A nanobody against a TetR family regulator

The starting design is a nanobody modelled against a largely helical face of a TetR family transcriptional regulator C-terminal domain-containing protein from Actinomycetes. All structures and binding outcomes here come from computation, not experiment.

Target sequence: MAAGFDRLMGGADALFAQPTTKLFVTLLVEALEPGSPIHGRYVEIHNTLRDHCRRWLERLPLPPGLSAETLAVTIIGAGIGIHQQWLLAPERVDPEQALVALRTLVDGAVLSAGE

Starting nanobody: EVQLVESGGGLVQPGGSLRLSCAASGRTSGILIVGWFRQAPGQEREFVALITRASGRTDYSDSAKGRFTISRDNAKNTVYLQMNSLKPEDTGVYFCAALAFLDDLEVYWGQGTQVTVSS

Predicted starting complex, target first:
Amino acid sequence: MAAGFDRLMGGADALFAQPTTKLFVTLLVEALEPGSPIHGRYVEIHNTLRDHCRRWLERLPLPPGLSAETLAVTIIGAGIGIHQQWLLAPERVDPEQALVALRTLVDGAVLSAGE
Amino acid sequence: EVQLVESGGGLVQPGGSLRLSCAASGRTSGILIVGWFRQAPGQEREFVALITRASGRTDYSDSAKGRFTISRDNAKNTVYLQMNSLKPEDTGVYFCAALAFLDDLEVYWGQGTQVTVSS
């Protein structure tokens, strides 16, 4: 569980570090515009990341009504949201602790499925 | 993998110019953005300039604006940093870095090239 989640979030060190976060921010801002020449590539990147996450989650017992596909969207979205929170308030947001909280929520869902 | 090799560093007098090169090899089609960073002795690396591979959009640190120009030659997989009006404060090791998507989204670093601005 913990090792799989950490592998999934393995790019987080560069994402949550100065000065490398600048590269990630630049990619995000440019790639979200549908007319951008990188947009199609960015879509493929995210599809690959979601598929990797989904395949890992399929190895876990999930509660009824919660699919691995939907949870993968949630986890990827949470990572993006944590990054934005950190960029806006770096003195108040600890991204490592936020990722631990996310892992705790996922672990809780898996344990509930076992009941 | 992606390998990056910087070149063009050296010793120059204040007010002088240097042109740095960052040559990429390996799985270069995965490169999305190339940036230049620098590190003075005892300091952390700081952002200098970046260029996006697809659109050619550029961005600069406040200290680089107006003096440095980043450019690219995609056919040669090379990114350049033209540094004009150099100051002693520009002294440091200059690194290029690439944000690339191969199997996942990662940052790859070159070895660095020394720039010394001194009388």

Numbering is sequential along each chain, rather than by an antibody scheme. The binder's three loops, CDR1, CDR2 and CDR3, surround the target's hydrophobic Leu23, Phe24 and Leu27. CDR2 also forms salt bridges with target Lys22 and Glu30, while framework residues cover target Pro19 and Thr20. Each round mutates the working design, the best binder so far, and is judged against it.

1. What happens on changing leucine 50 to tyrosine and phenylalanine 101 to threonine? Result: Computed binding goes down sharply. Leu50 in CDR2 rests against target Lys22, Leu23 and Thr26, and Phe101 in CDR3 against target Ile45 and Thr48. The variant has no reliable pose; crowding by tyrosine or lost hydrophobic surface at 101 could be responsible.

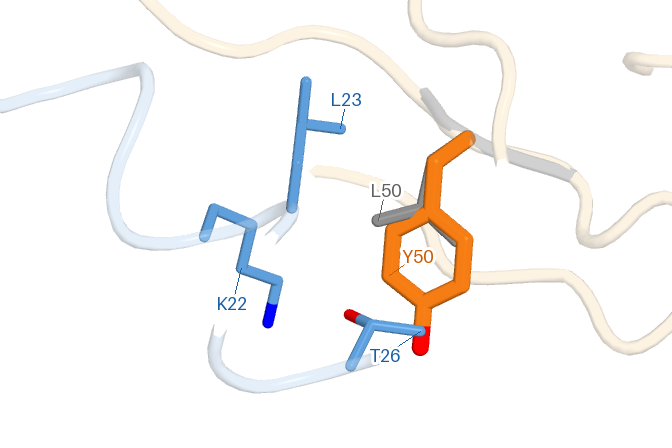
Leucine 50 to tyrosine, overlaid on the earlier pose near target Lys22, Leu23 and Thr26, with the old side chain gray, the new orange and target residues blue. In every panel, a dashed line is a polar contact in that particular model; the description keeps to bonds found in a majority of the models.

2. How does CDR2 respond to serine 55 to lysine and arginine 57 to histidine? Result: The pair is predicted to be very harmful. Ser55 hydrogen-bonds to target Glu30, and Arg57 forms a salt bridge with it. The variant cannot be placed confidently, but histidine, shorter and mostly uncharged, seems a poor substitute in that bridge.

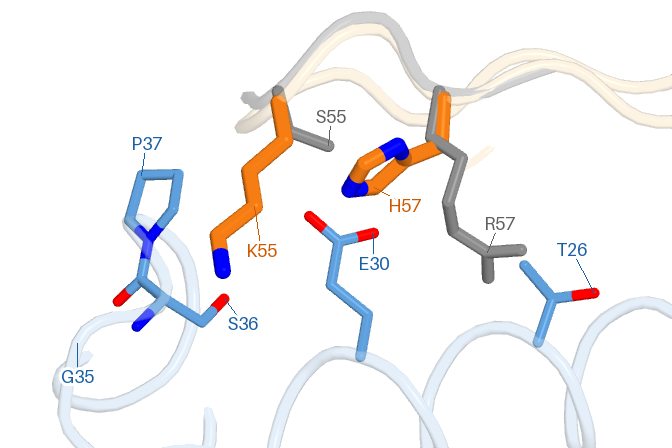
Serine 55 to lysine and arginine 57 to histidine, overlaid on the earlier pose near target Glu30 and Pro37.

3. What about glycine 30 to glutamine and leucine 99 to methionine? Result: The modelled interaction gets weaker. Gln30 in CDR1 hydrogen-bonds to target Arg41, which glycine only grazes, and Met99 in CDR3 keeps leucine's contacts while adding target Thr20. However, binder Leu105 loses target Leu27, and binder Val107 loses target Ala14 and Leu23, which may outweigh the gains.

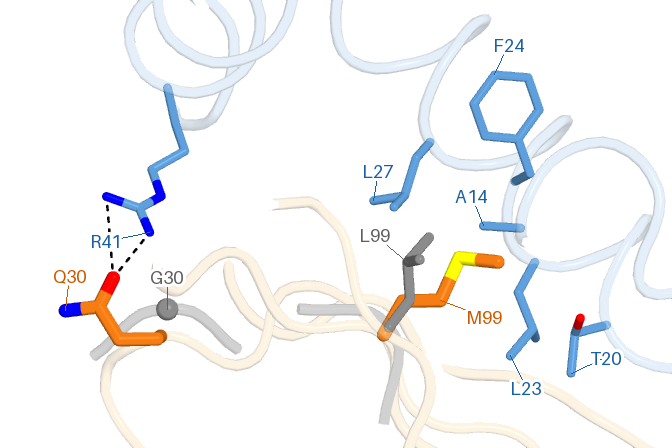
Leucine 99 to methionine and glycine 30 to glutamine, with target Leu23, Phe24, Leu27 and Arg41.

4. What follows from serine 55 to asparagine and valine 107 to asparagine? Result: These mutations are predicted to impair binding. Asn55 keeps serine's contacts. Asn107 in CDR3 hydrogen-bonds to target Thr20 and the Ala14 backbone but gives up valine's contact with target Leu23 and Phe24. Polar bonds apparently do not repay the lost hydrophobic cover.

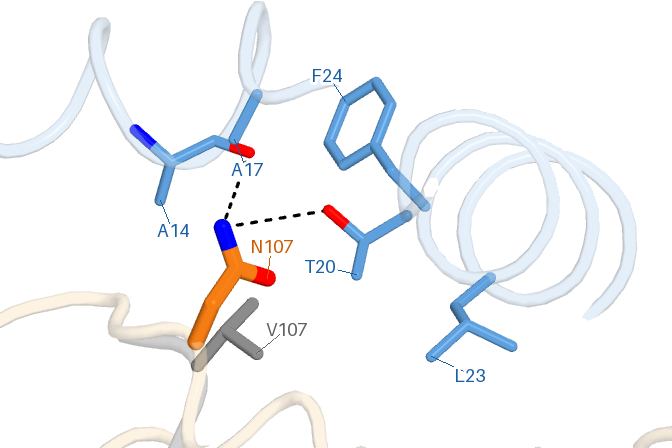
Valine 107 to asparagine, with target Ala14, Thr20, Leu23 and Phe24.

5. What is the effect of leucine 50 to glycine and leucine 105 to glycine? Result: Computed binding drops steeply, and no dependable pose emerges. The side chains removed cover target Leu23 from CDR2 and target Phe24 and Leu27 from CDR3. Glycine probably leaves gaps and loosens the loops.

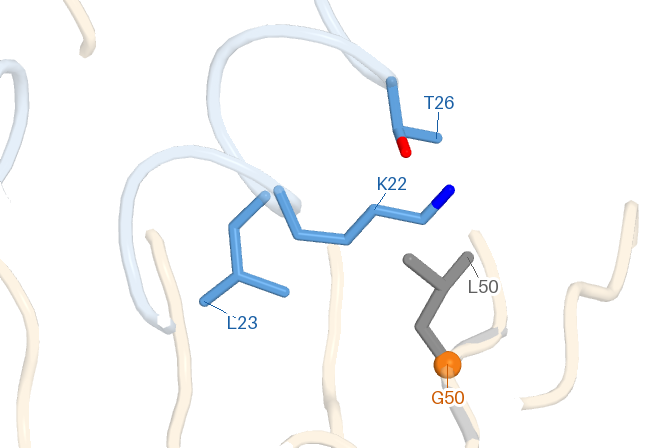
Leucine 50 to glycine, overlaid on the earlier pose near target Lys22, Leu23 and Thr26.

6. How do arginine 57 to lysine and valine 107 to threonine fare? Result: They are predicted to be harmful. Lys57 keeps the charge but loses the salt bridge to target Glu30. Thr107 is valine's size, yet leaves target Ala14, Leu23 and Phe24 and only brushes Thr20. Similar charge or shape does not ensure the same contacts.

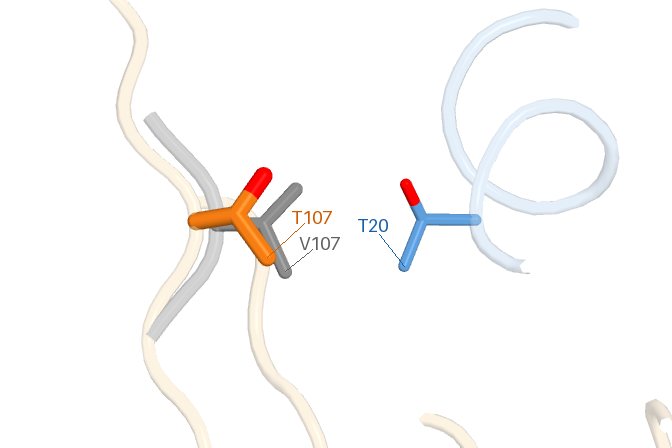
Valine 107 to threonine near target Thr20, with the old binder overlaid on the new pose.

7. In CDR1, what comes of isoleucine 33 to valine and glycine 35 to aspartate? Result: The modelled interaction gets much weaker, with no trustworthy pose. Ile33 lies against target Leu23, Thr26 and Leu27, and Gly35 just reaches Leu23. Valine is a modest trim, so a charge forced beside that leucine is the likelier cause.

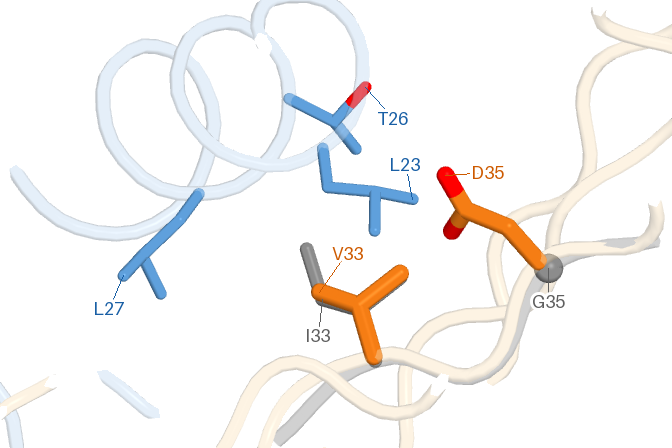
Isoleucine 33 to valine and glycine 35 to aspartate, overlaid on the earlier pose near target Leu23, Thr26 and Leu27.

8. What do arginine 57 to valine and phenylalanine 101 to alanine do? Result: They are predicted to impair binding severely, and the placement is uncertain. Valine cannot form a salt bridge with target Glu30, and alanine lacks the ring that covers target Ile45 and Thr48. Either loss could matter.

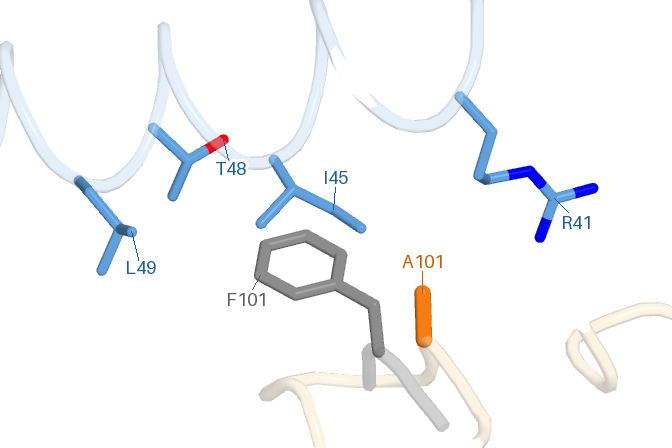
Phenylalanine 101 to alanine, with target Arg41, Ile45, Thr48 and Leu49.

9. What changes with serine 55 to aspartate and leucine 99 to valine? Result: Computed binding goes down. Asp55 replaces a hydrogen bond to target Glu30 with a nearby like charge, which probably repels it. Val99 still touches target Leu23, Phe24 and Leu27, but other CDR3 residues lose target Ala14, Leu27 and Thr48.

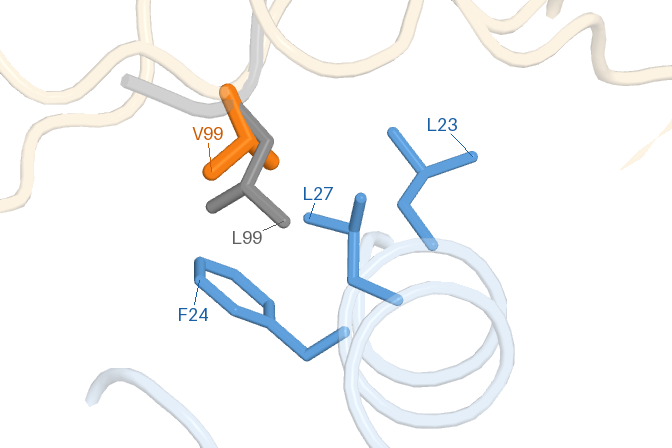
Leucine 99 to valine, with target Leu23, Phe24 and Leu27.

10. How about aspartate 59 to serine with leucine 99 to methionine? Result: This combination is predicted to be strongly harmful and yields no convincing pose. Met99 retains leucine's hydrophobic contacts in round 3, so suspicion falls on losing the salt bridge from Asp59 in CDR2 to target Lys22, though the partner mutations differ.

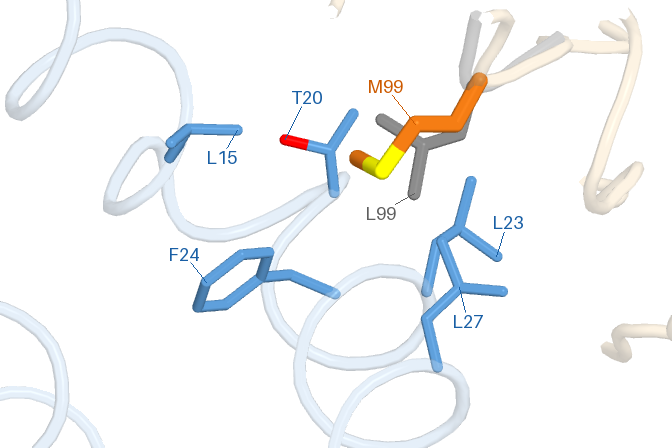
Leucine 99 to methionine, with target Thr20, Leu23, Phe24 and Leu27.

11. What happens with leucine 32 to phenylalanine and aspartate 104 to tryptophan? Result: The modelled interaction gets stronger. Phe32 in CDR1 keeps leucine's contact with target Leu27 and extends to Ile38, Arg41 and Ile45. In CDR3, Asp104 has no steady partner, whereas Trp104 meets target Leu8, Leu49 and His52. Both rings plausibly bury more hydrophobic surface, and both enter the working design.

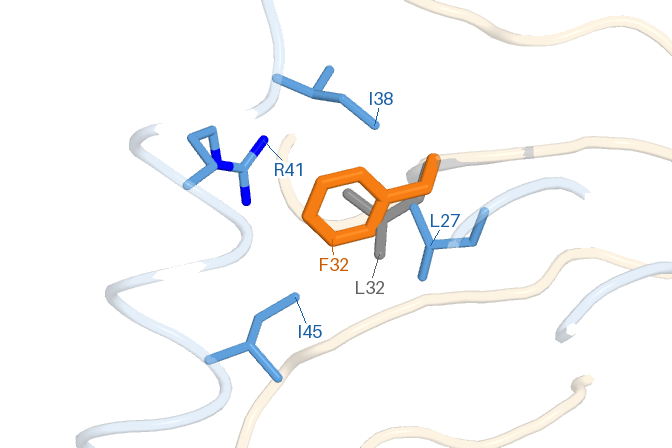
Leucine 32 to phenylalanine, with target Leu27, Ile38, Arg41 and Ile45.

12. How does CDR3 take leucine 99 to aspartate and aspartate 103 to threonine? Result: Computed binding falls a long way, and the pose is unresolved. Asp103 only skims target Thr48 and His52, while Leu99 sits against target Leu23, Phe24 and Leu27. Burying a carboxylate there is probably the greater cost.

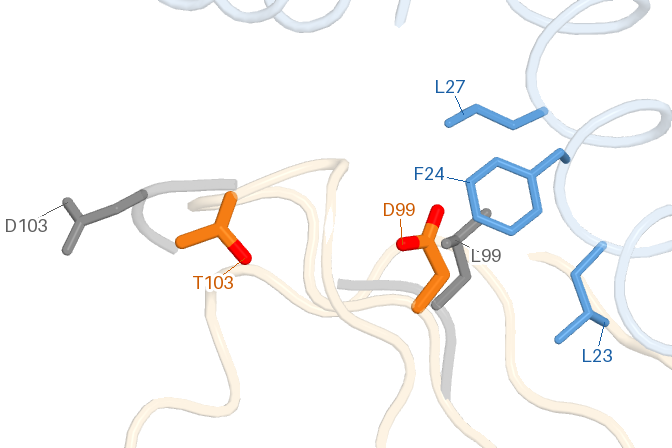
Leucine 99 to aspartate and aspartate 103 to threonine, overlaid on the earlier pose near target Leu23, Phe24 and Leu27.

13. What follows from isoleucine 33 to valine and serine 55 to arginine? Result: The pair is predicted to improve binding and joins the working design. Val33 keeps isoleucine's contacts. Arg55 hydrogen-bonds to target Glu30 through its backbone, lies along Pro37, and reaches beyond serine to form a salt bridge with Glu33 and a hydrogen bond to the target's Gly35 backbone. Binder Arg57 also pairs with Glu33. These additions suggest that arginine suits this acidic edge.

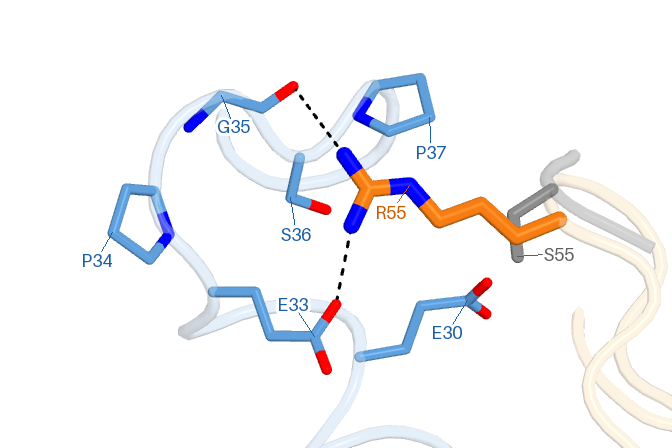
Serine 55 to arginine, with target Glu30, Glu33, Gly35 and Pro37.

14. What is the effect of valine 33 to threonine and aspartate 59 to glutamate? Result: The modelled interaction becomes far weaker. The more polar Thr33 keeps target Leu23 but loses Thr26 and Leu27. Glu59 loses the salt bridge to target Lys22, perhaps because its extra length misplaces the charge.

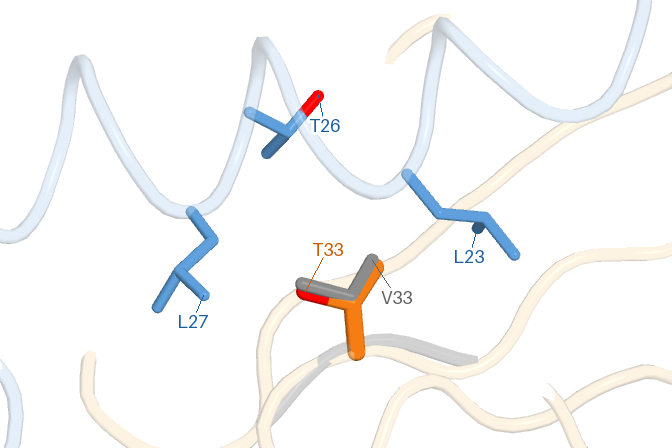
Valine 33 to threonine, with target Leu23, Thr26 and Leu27.

15. What about phenylalanine 32 to leucine and arginine 55 to serine? Result: Restoring these starting residues is predicted to be very harmful. Leu32 loses target Ile38 and Arg41. Ser55 bonds to target Glu30 but misses Glu33, Gly35 and Pro37, and binder Val33 slips off target Thr26 and Leu27. Trp104 remains, so Phe32, Arg55 or both evidently matter.

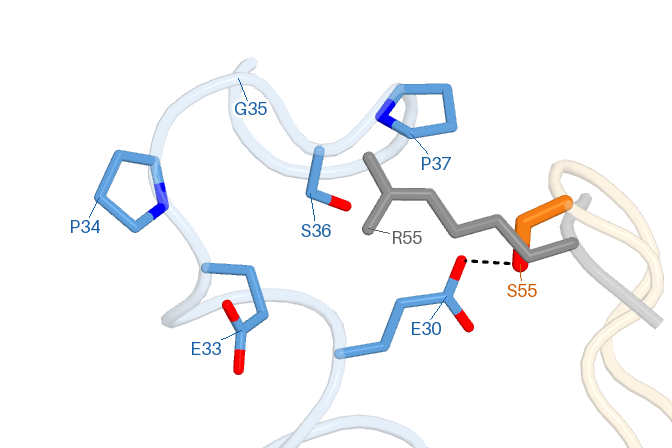
Arginine 55 to serine, with target Glu30, Glu33, Gly35 and Pro37.

16. How do phenylalanine 32 to tyrosine and arginine 55 to isoleucine fare? Result: Computed binding goes down greatly. Tyr32 gains a hydrogen bond to target Arg41 but loses Ile38. Ile55 still touches target Glu30 and Pro37 without arginine's polar bonds, and binder Arg57 also lets go of Glu33. Losing these charge pairs may explain much of the drop.

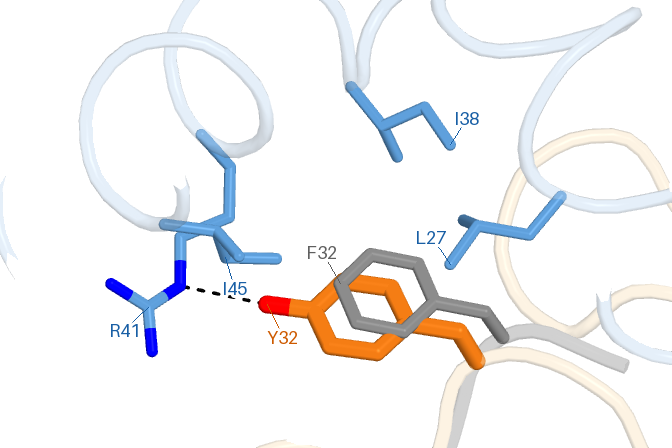
Phenylalanine 32 to tyrosine, with target Leu27, Ile38, Arg41 and Ile45.

The best design is the one from round 13, carrying Phe32, Val33, Arg55 and Trp104. It is predicted to bind far better than the start, with moderate confidence in its modelled interface.

Final nanobody: EVQLVESGGGLVQPGGSLRLSCAASGRTSGIFVVGWFRQAPGQEREFVALITRARGRTDYSDSAKGRFTISRDNAKNTVYLQMNSLKPEDTGVYFCAALAFLDWLEVYWGQGTQVTVSS

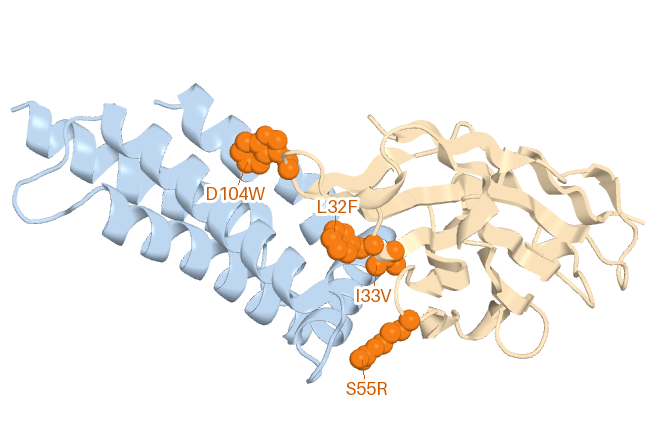
The final complex, with the target pale blue, the binder pale orange and side chains that differ from the start as orange spheres.

What does this target want? Because mutations come in pairs, each position's role is an inference. The predictions favor hydrophobic cover over target Leu23, Phe24 and Leu27, supplied by binder valine or isoleucine at 33, leucines at 50, 99 and 105, and valine at 107. They favor aromatic rings around it: binder Phe32 toward target Ile38 and Ile45, Phe101 toward Ile45 and Thr48, and Trp104 toward Leu8, Leu49 and His52. At the edges, they favor binder arginines at 55 and 57 beside target Glu30 and Glu33, and binder Asp59 facing target Lys22. They disfavor charges or gaps in the hydrophobic center, an acid at 55, and hydrogen bonds gained at the cost of hydrophobic contact.